Shaping a Helical Minibinder to a SET Domain-Containing Protein

A protein surface built from strands and loops poses a mixed chemical problem: nonpolar side chains lie beside charged groups and exposed backbone, and a partner must accommodate them together. The site considered here, on a SET domain-containing protein from Alphaproteobacteria, was of this kind.

Target sequence: MSVTAQPIRDPDDALEVCDTGSAHGLGVRTLAPRHAGETFHRFTGVISPELRQHSLQVTEDLHISETRFIGYLSHSCEPNCRLDMVRFELSALRDIAPGERLTIDYAETEDRLYRQFACECGAPDCRRWVTGRRELPAPEGQAHLASLNLGRR

Starting minibinder, 91 residues: DGVEDMTDEEIEEEVKTLKKNMVKLLDSLAKKAPLGKDEEKFEEAVEQGENIINIFAEQLSKYLSPKELEKLKKERMKDFKKKWKKLVAQQ

Modelled complex:
């Protein structure tokens, strides 16, 4: 029997992993309304020193993986959620409607990303290229940012 | 399932690694948590330490009996509380 499909839904926390329909792949949406300031999900996982796809940084040296939902959260430069990596909790930054995709700012937790990427989140202050908080844009990111400056002529 | 494919040496090394990483994370929590002298701050730290211990206990449950897990959890919580109090006293 092949690997079982990832659990996509949790009725107790009203969360669902969803296909975003974009090159970025999966995301997470809420199935219930969330109020600004509400902590609505507490997570667990496997902690190890390894930076992996979908892992999240817990300390300078340790990461958490296999979190069911958290590793699939989308990035936004103006997110609607915030992670607490000491308490392992997810909270709403504003009111969020049912069905809405949940977003965090990856640079709030990650020193270095598994993979840097171009961002089109639409925020007024969108960084257009997303990195961890302690790394520089990779060469393709530098080229991407340079191309945007030339287009401003 | 993965345990069935492991040698006794591999199991022993994995357990040792998990215990080491648990202590490392608890130490990091003790240093990064808001340190304070009031009971509320201490209770918050204990709750967070317990959460960390439970995360690693879940991973260790593949290898350790329930009795061994309970002993480990109590021991780690005792050590964490001692370290927290020591760090508070050093302020």
């Amino acid at each position: 029997m092949s690997v079982t499909a990832q659990p996509i839904r949790d009725p107790d926390d009203a969360l669902e992993v969803c296909d975003t329909g974009s090159a970025h792949g999966l995301g997470v949406r809420t199935l219930a309304p969330r109020h600004a300031g509400e902590t609505f999900h507490r997570f667990t996982g496997v902690i190890s020193p390894e930076l992996r796809q979908h892992s999240l940084q817990v300390t300078e040296d340790l990461h958490i993986s296999e979190t069911r939902f958290i590793g699939y959260l989308s990035h936004s430069c103006e997110p609607n959620c915030r992670l607490d990596m000491v308490r392992f909790e997810l909270s709403a930054l504003r009111d969020i409607a049912p069905g809405e995709r949940l977003t965090i700012d990856y640079a709030e937790t990650e020193d270095r990303l598994y993979r840097q990427f171009a961002c089109e989140c639409g925020a007024p202050d969108c960084r257009r290229w997303v990195t961890g908080r302690r790394e520089l844009p990779a060469p393709e990111g530098q080229a991407h940012l340079a191309s945007l400056n030339l287009g401003r002529r | 399932d993965g345990v069935e494919d492991m040698t006794d040496e591999e199991i022993e090394e994995e357990v040792k690694t998990l215990k080491k990483n648990m202590v490392k994370l608890l130490d990091s929590l003790a240093k990064k948590a808001p340190l304070g002298k009031d009971e509320e701050k201490f209770e918050e730290a204990v709750e967070q330490g317990e959460n960390i211990i439970n995360i690693f206990a879940e991973q260790l449950s593949k290898y350790l009996s329930p009795k061994e897990l309970e002993k480990l959890k109590k021991e780690r919580m005792k050590d964490f509380k001692k370290k927290w109090k020591k760090l508070v006293a050093q302020q």

Every structure below was computed, and every binding outcome was inferred from those models rather than measured.

At the start, the binder's first helix placed Asn21, Lys24 and Leu25 against a target patch comprising Ile47, Val58, Asp61 and Leu62. Its second helix met target Arg42, Val46, Ile47, Arg87 and Phe88. Each step edited the best design so far, called the reference, and was judged against it.

The first step was Gln59Tyr, in the second helix. The glutamine lay against target Val46 and formed a hydrogen bond to the backbone of target Ile47. The prediction put this variant far behind the reference, and it was set aside. No reliable bound arrangement emerged. A rigid aromatic side chain probably could not reproduce the amide's approach to the backbone.

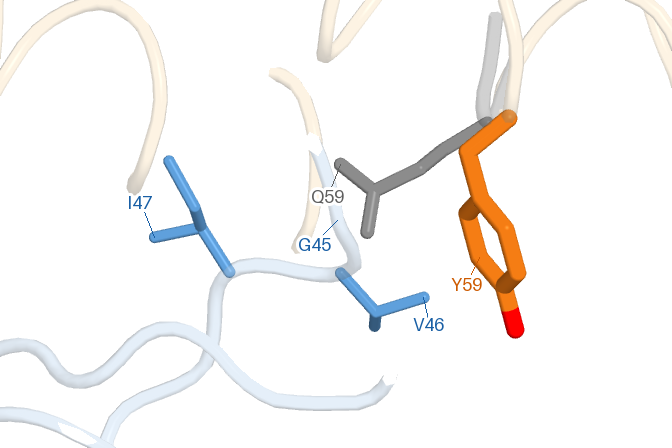
Gln59Tyr laid onto the earlier design's pose, with the old side chain gray, the new one orange, and target Gly45, Val46 and Ile47 blue. The close-ups each come from a single predicted structure, whose polar contacts are dashed; the description keeps to bonds found in a majority of the models.

The next step combined Asn21Leu + Phe56Tyr. Asn21, in the first helix, touched target Leu62, while Phe56, in the second, touched target Ile47. The variant was predicted to bind far worse and was dropped. It could not be placed on the target with confidence, and this step alone could not divide the blame between the edits.

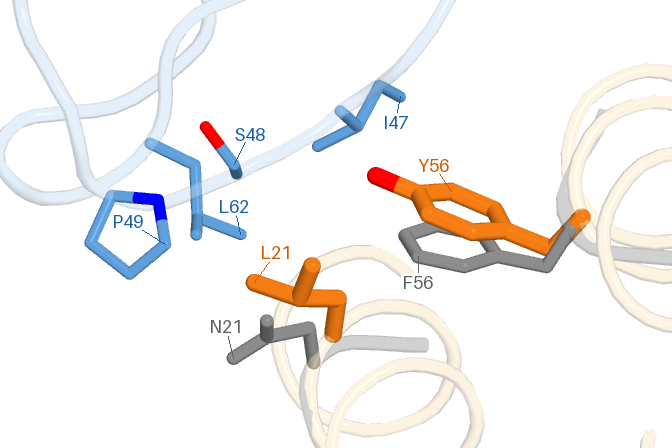
Asn21Leu + Phe56Tyr laid onto the earlier pose, beside target Ile47, Ser48, Pro49 and Leu62.

Gln59Asp returned to the glutamine that met target Val46 and the Ile47 backbone. For modelled binding, the edit was highly detrimental, and glutamine stayed. Again the model gave no dependable placement. Aspartate is shorter, charged and normally unable to donate a hydrogen bond, so both replacements suggested that the reach and bonding geometry of glutamine mattered.

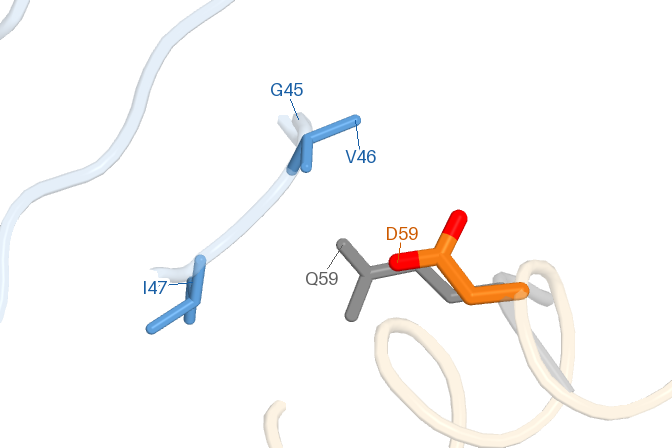
Gln59Asp laid onto the earlier pose, beside target Gly45, Val46 and Ile47.

Gln48Ile changed a second-helix residue that rested on target Arg87. The edit appeared to help predicted binding greatly, and the variant became the reference. Ile48 touched target Val86 as well as Arg87, and binder Glu44 also settled against that arginine. A branched hydrocarbon plausibly suited the nonpolar surface formed by the valine and the methylene groups of the arginine.

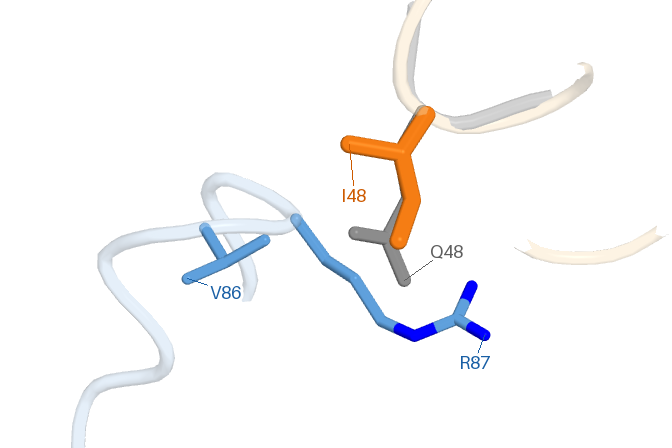
Gln48Ile with target Val86 and Arg87.

Asp1Gln removed a charge from the binder's amino-terminal loop, where the aspartate had no persistent contact with the target. The computed interaction kept about the strength of the reference, which was retained. Glutamine found no steady partner either, as might be expected away from the interface.

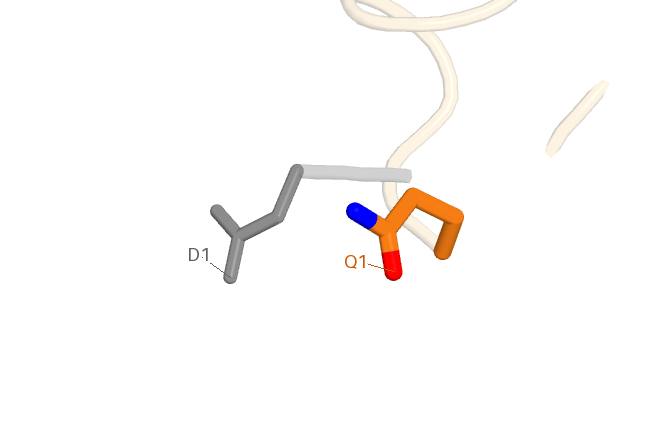
Asp1Gln, with the old binder laid onto the new pose and no target residue near enough to draw.

Phe56Tyr was then made alone, adding a hydroxyl to the ring that lay on target Ile47. The variant came out far behind the reference in the prediction and was discarded. Tyrosine still touched Ile47, but other contacts shifted: binder Leu29 and Lys32 reached target Val86 and binder Ile52 reached target Phe88, while binder Lys24 and Glu44 lost their packing on target Leu62 and Arg87, respectively. The hydroxyl may have been hard to accommodate in nonpolar surroundings, which could also have contributed to the earlier paired result.

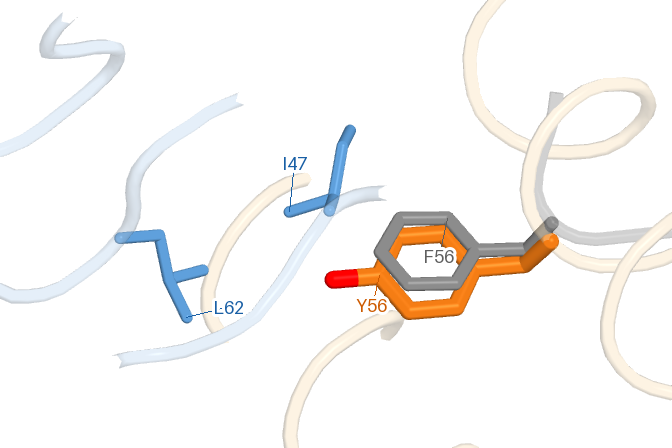
Phe56Tyr with target Ile47 and Leu62.

Ile48Asn put a small amide in place of the side chain covering target Val86 and Arg87. This variant was expected to bind worse, so isoleucine remained. Asn48 touched Val86 and hydrogen-bonded to Arg87, which gained a salt bridge to binder Glu47 but lost its packing with binder Glu44. With both glutamine and asparagine ranked below isoleucine, nonpolar coverage seemed more valuable here than polar bonding.

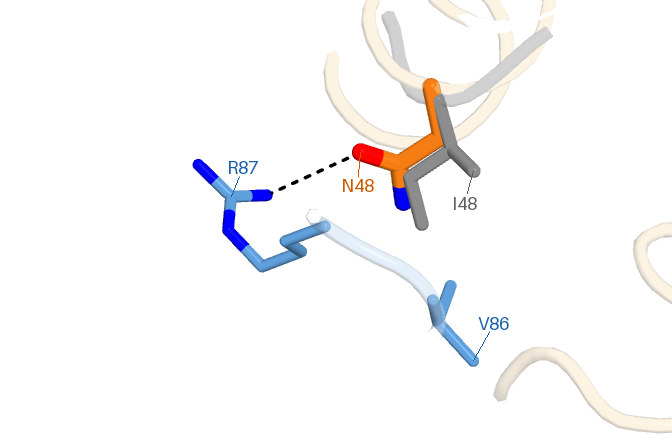
Ile48Asn with target Val86 and Arg87.

Asn21Trp + Ser28His enlarged two residues of the first helix. In the reference, Asn21 touched target Pro49 and Leu62, and Ser28 only grazed target Thr59. The pair was beneficial for predicted binding and was carried forward. Trp21 spread across target Ser48, Pro49 and Leu62, and His28 rested on Thr59. Binder Leu25 gained contact with target Ile47, and binder Leu29 and Lys32 with target Val86, while binder Lys24 and Ile55 lost their packing on target Leu62 and Ile47, respectively. The rings probably covered surface that the smaller residues could not, although neither edit could be credited separately.

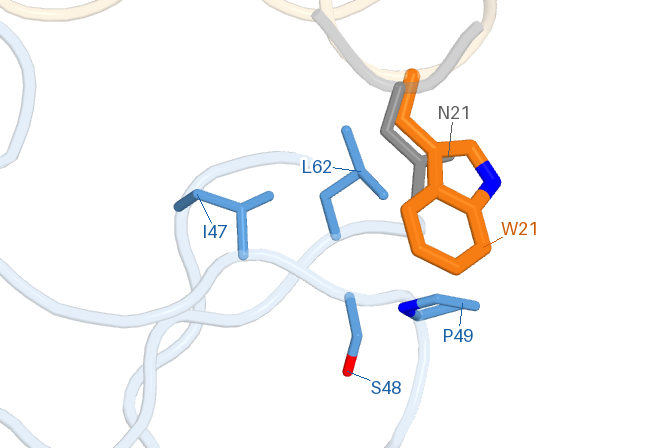
Asn21Trp with target Ile47, Ser48, Pro49 and Leu62.

Asp1Gln was applied to this new reference, whose terminal aspartate also lacked a steady target contact. The edit appeared neutral for modelled binding and was not kept. Gln1 again made no lasting contact.

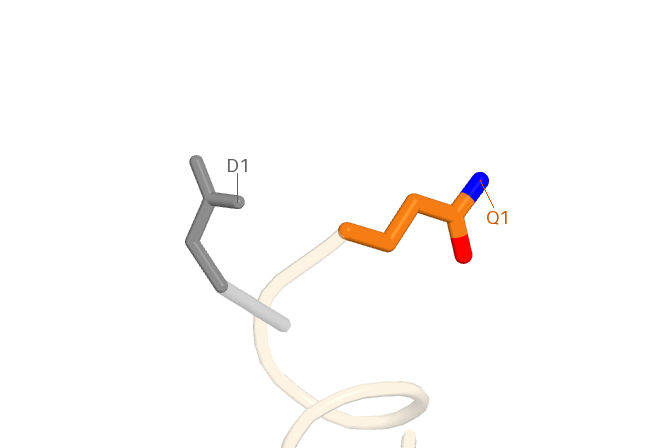
Asp1Gln, with the preceding binder laid onto the new pose and the target too distant to draw.

Glu44His + Ile55Leu altered the second helix, where Glu44 formed a salt bridge with target Arg87 and Ile55 touched target Phe88. The computed interaction lost much of its strength, and the reference stood. His44 lay against Arg87 and hydrogen-bonded to it, while binder Glu47 formed a salt bridge with the same arginine. Leu55 touched target Thr44, Gly45 and Phe88. These contacts did not explain the loss; the missing charge, the altered branching or both might have been responsible.

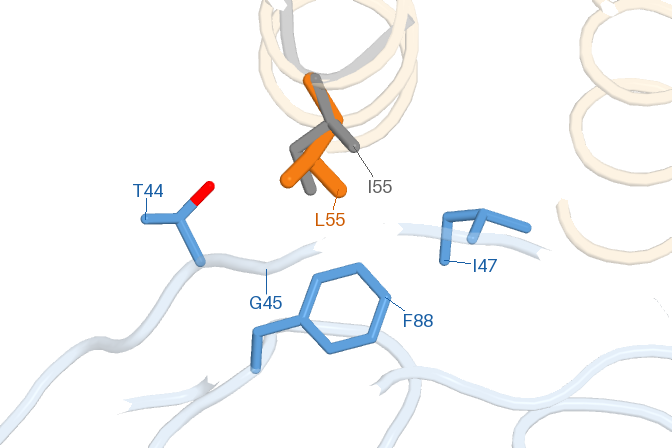
Ile55Leu with target Thr44, Gly45, Ile47 and Phe88.

Trp21Leu + Leu25Ser reduced two first-helix side chains. Trp21 covered target Ser48, Pro49 and Leu62, and Leu25 met target Ile47 and Val58. The prediction placed the variant behind the reference, and it was not adopted. Leu21 retained only Pro49, and Ser25 merely brushed Ile47 and Leu62. Elsewhere, binder Lys24 regained target Leu62, binder Ile55 regained target Ile47, and binder His28 hydrogen-bonded to the target Val58 backbone. These gains apparently did not offset the reduced nonpolar coverage at one or both edited positions.

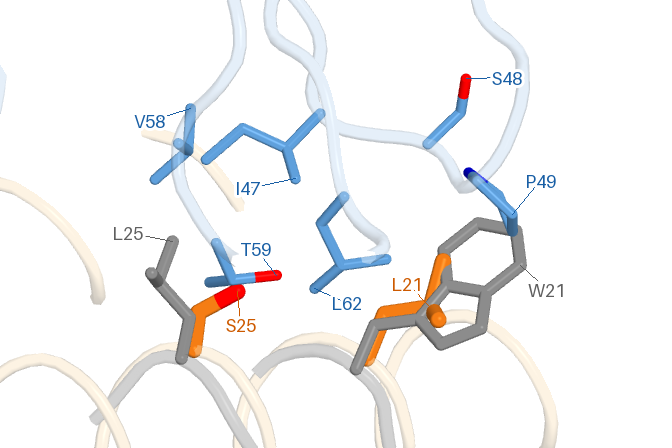
Trp21Leu + Leu25Ser with target Ile47, Ser48, Pro49, Val58, Thr59 and Leu62.

Ile52Gly removed a second-helix side chain that leaned on target Phe88. The variant was predicted to bind better and became the reference. Gly52 had no steady target contact, but binder His28 gained a hydrogen bond to the target Val58 backbone and binder Ile55 reached target Ile47, while binder Leu25 left Val58. Glycine usually destabilizes a helix, so a compensating benefit seemed likely: removing bulk may have let the surrounding residues seat more favorably.

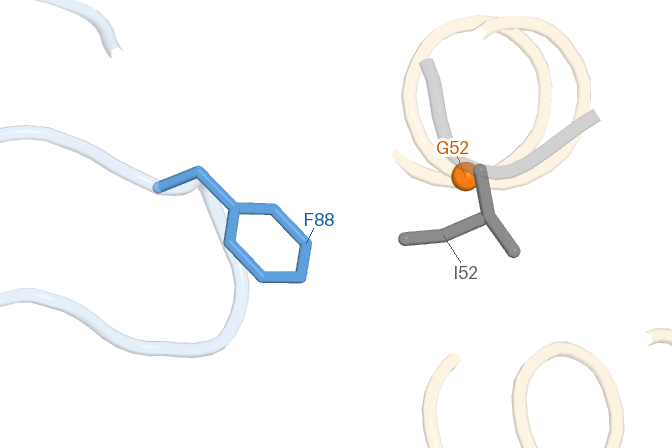
Ile52Gly with target Phe88.

Glu44Asp shortened an acidic side chain that by now only skimmed target Arg87. As far as predicted binding went, the edit was neutral, and glutamate was retained. Asp44 formed a salt bridge with the arginine, but such pairs often yield little net energy because both charges must give up some contact with water.

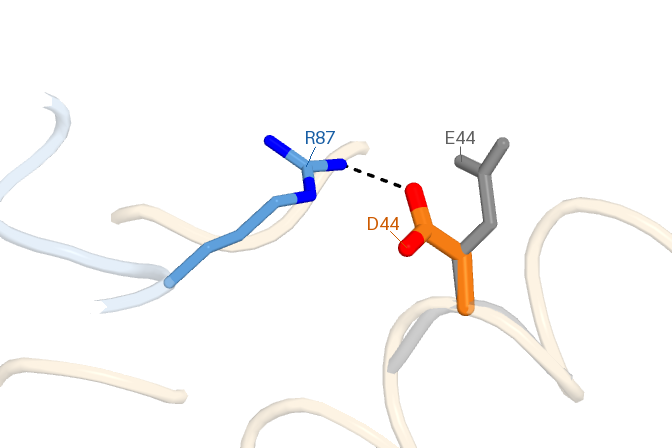
Glu44Asp with target Arg87.

Asn51Phe introduced a ring on the second helix, where asparagine made only glancing contact with target Arg87 and Phe88. The edit seemed to leave modelled binding about the same and was not carried forward. Phe51 touched target Arg42, Phe43, Thr44 and Phe88, and binder Ile55 also reached Thr44. The contacts did not reveal why this broader footprint brought no advantage.

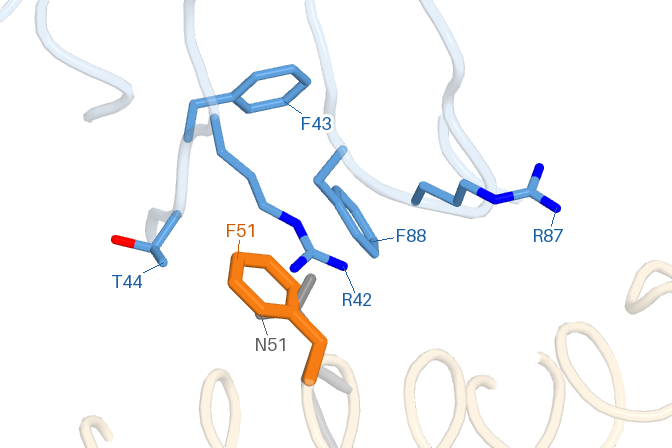
Asn51Phe with target Arg42, Phe43, Thr44, Arg87 and Phe88.

Trp21Ile + Leu29Met changed the tryptophan lying over target Ser48, Pro49 and Leu62 and the first-helix leucine beside target Val86. The predicted interaction lost strength against the reference, and the pair was rejected. Met29 preserved the Val86 contact, whereas Ile21 reached only Leu62. Loss of the broad indole ring was the likelier cause, in keeping with the Trp21Leu pair, though neither step isolated it.

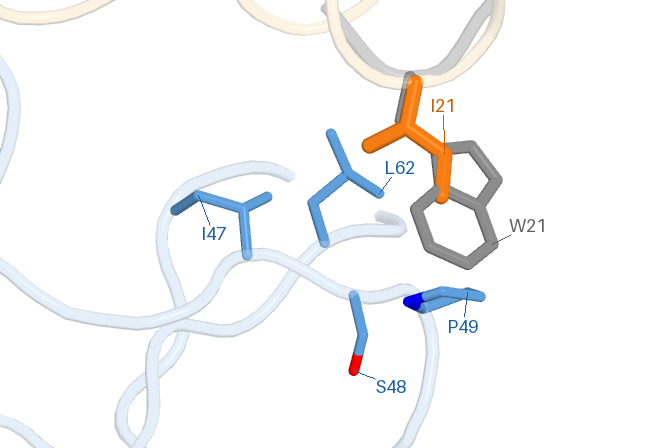
Trp21Ile with target Ile47, Ser48, Pro49 and Leu62.

Lys24Thr + Leu25Val placed shorter, branched residues in the first helix. Lys24 lightly touched target Asp61 and Leu62, and Leu25 rested on target Ile47. The variant was computed to come out level with the reference, which stayed in place. Thr24 met Leu62, Val25 met target Val58, and binder Leu29 gained target Phe88. One set of packing contacts had apparently been exchanged for another of similar value.

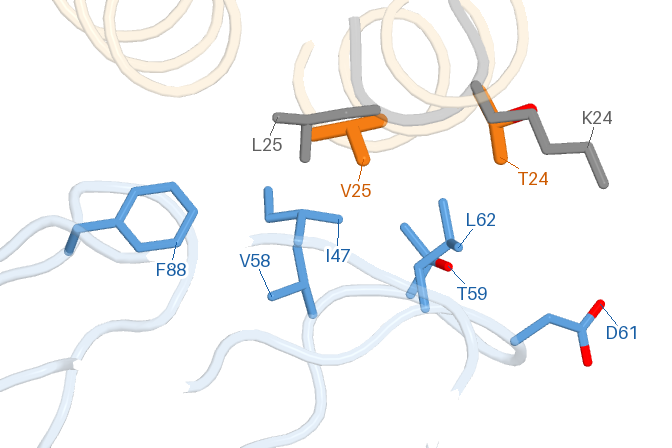
Lys24Thr + Leu25Val with target Ile47, Val58, Thr59, Asp61, Leu62 and Phe88.

Asp27Asn + Lys62Glu removed a charge on the first helix and reversed one on the second. Neither original residue had a steady target contact. The variant was predicted to bind about as well, and the reference was kept. The replacements made no lasting contact either, which probably explained their lack of effect.

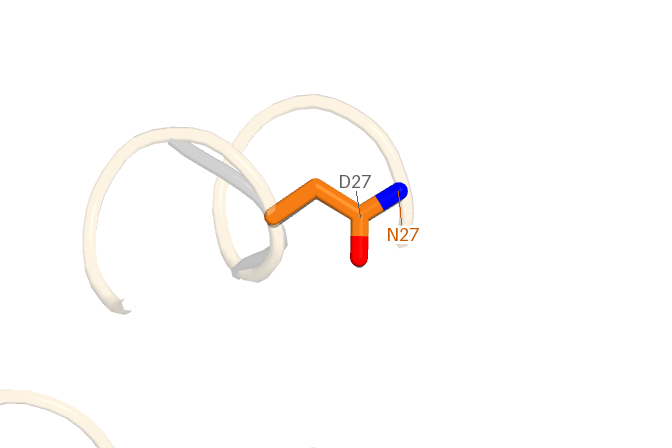
Asp27Asn, with no target residue close enough to draw.

The best design overall therefore carried Asn21Trp + Ser28His + Gln48Ile + Ile52Gly. Its predicted binding was far better than that of the start, and its interface was modelled with confidence.

Final sequence: DGVEDMTDEEIEEEVKTLKKWMVKLLDHLAKKAPLGKDEEKFEEAVEIGENGINIFAEQLSKYLSPKELEKLKKERMKDFKKKWKKLVAQQ

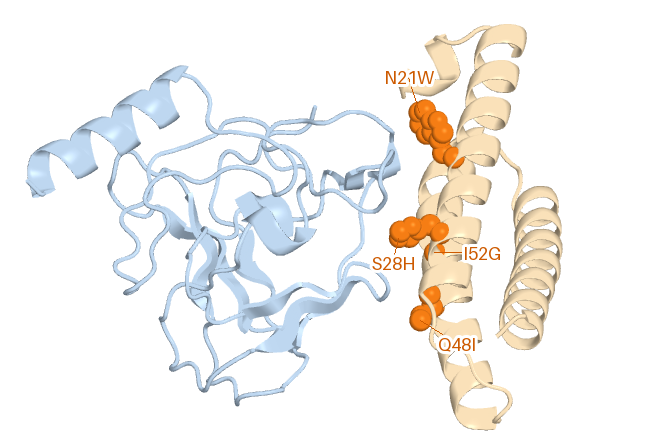
The whole final complex, with the target pale blue, the binder pale orange and the side chains that differ from the start as orange spheres.

For this target, the predictions favored well-fitted nonpolar packing supported by hydrogen bonds to the backbone. On the binder's second helix, they favored isoleucine at position 48 over target Val86 and Arg87, phenylalanine at 56 against target Ile47, and glutamine at 59 to reach that residue's backbone. Glycine was preferred to isoleucine at 52, with binder Ile55 spanning target Ile47 and Phe88. On the first helix, they favored the combination of a broad aromatic ring at 21, over target Ser48, Pro49 and Leu62, and histidine at 28, beside target Val58 and Thr59. Binder Leu25 on target Ile47, and binder Leu29 and Lys32 on target Val86, completed the interface.

The predictions disfavored tyrosine or aspartate at binder position 59, tyrosine at 56, amides at 48, the pair Glu44His + Ile55Leu, and the paired edits that traded Trp21 for a smaller aliphatic residue. They were indifferent to the charge changes tried away from the interface, and an added salt bridge or a wider footprint did not by itself ensure better predicted binding.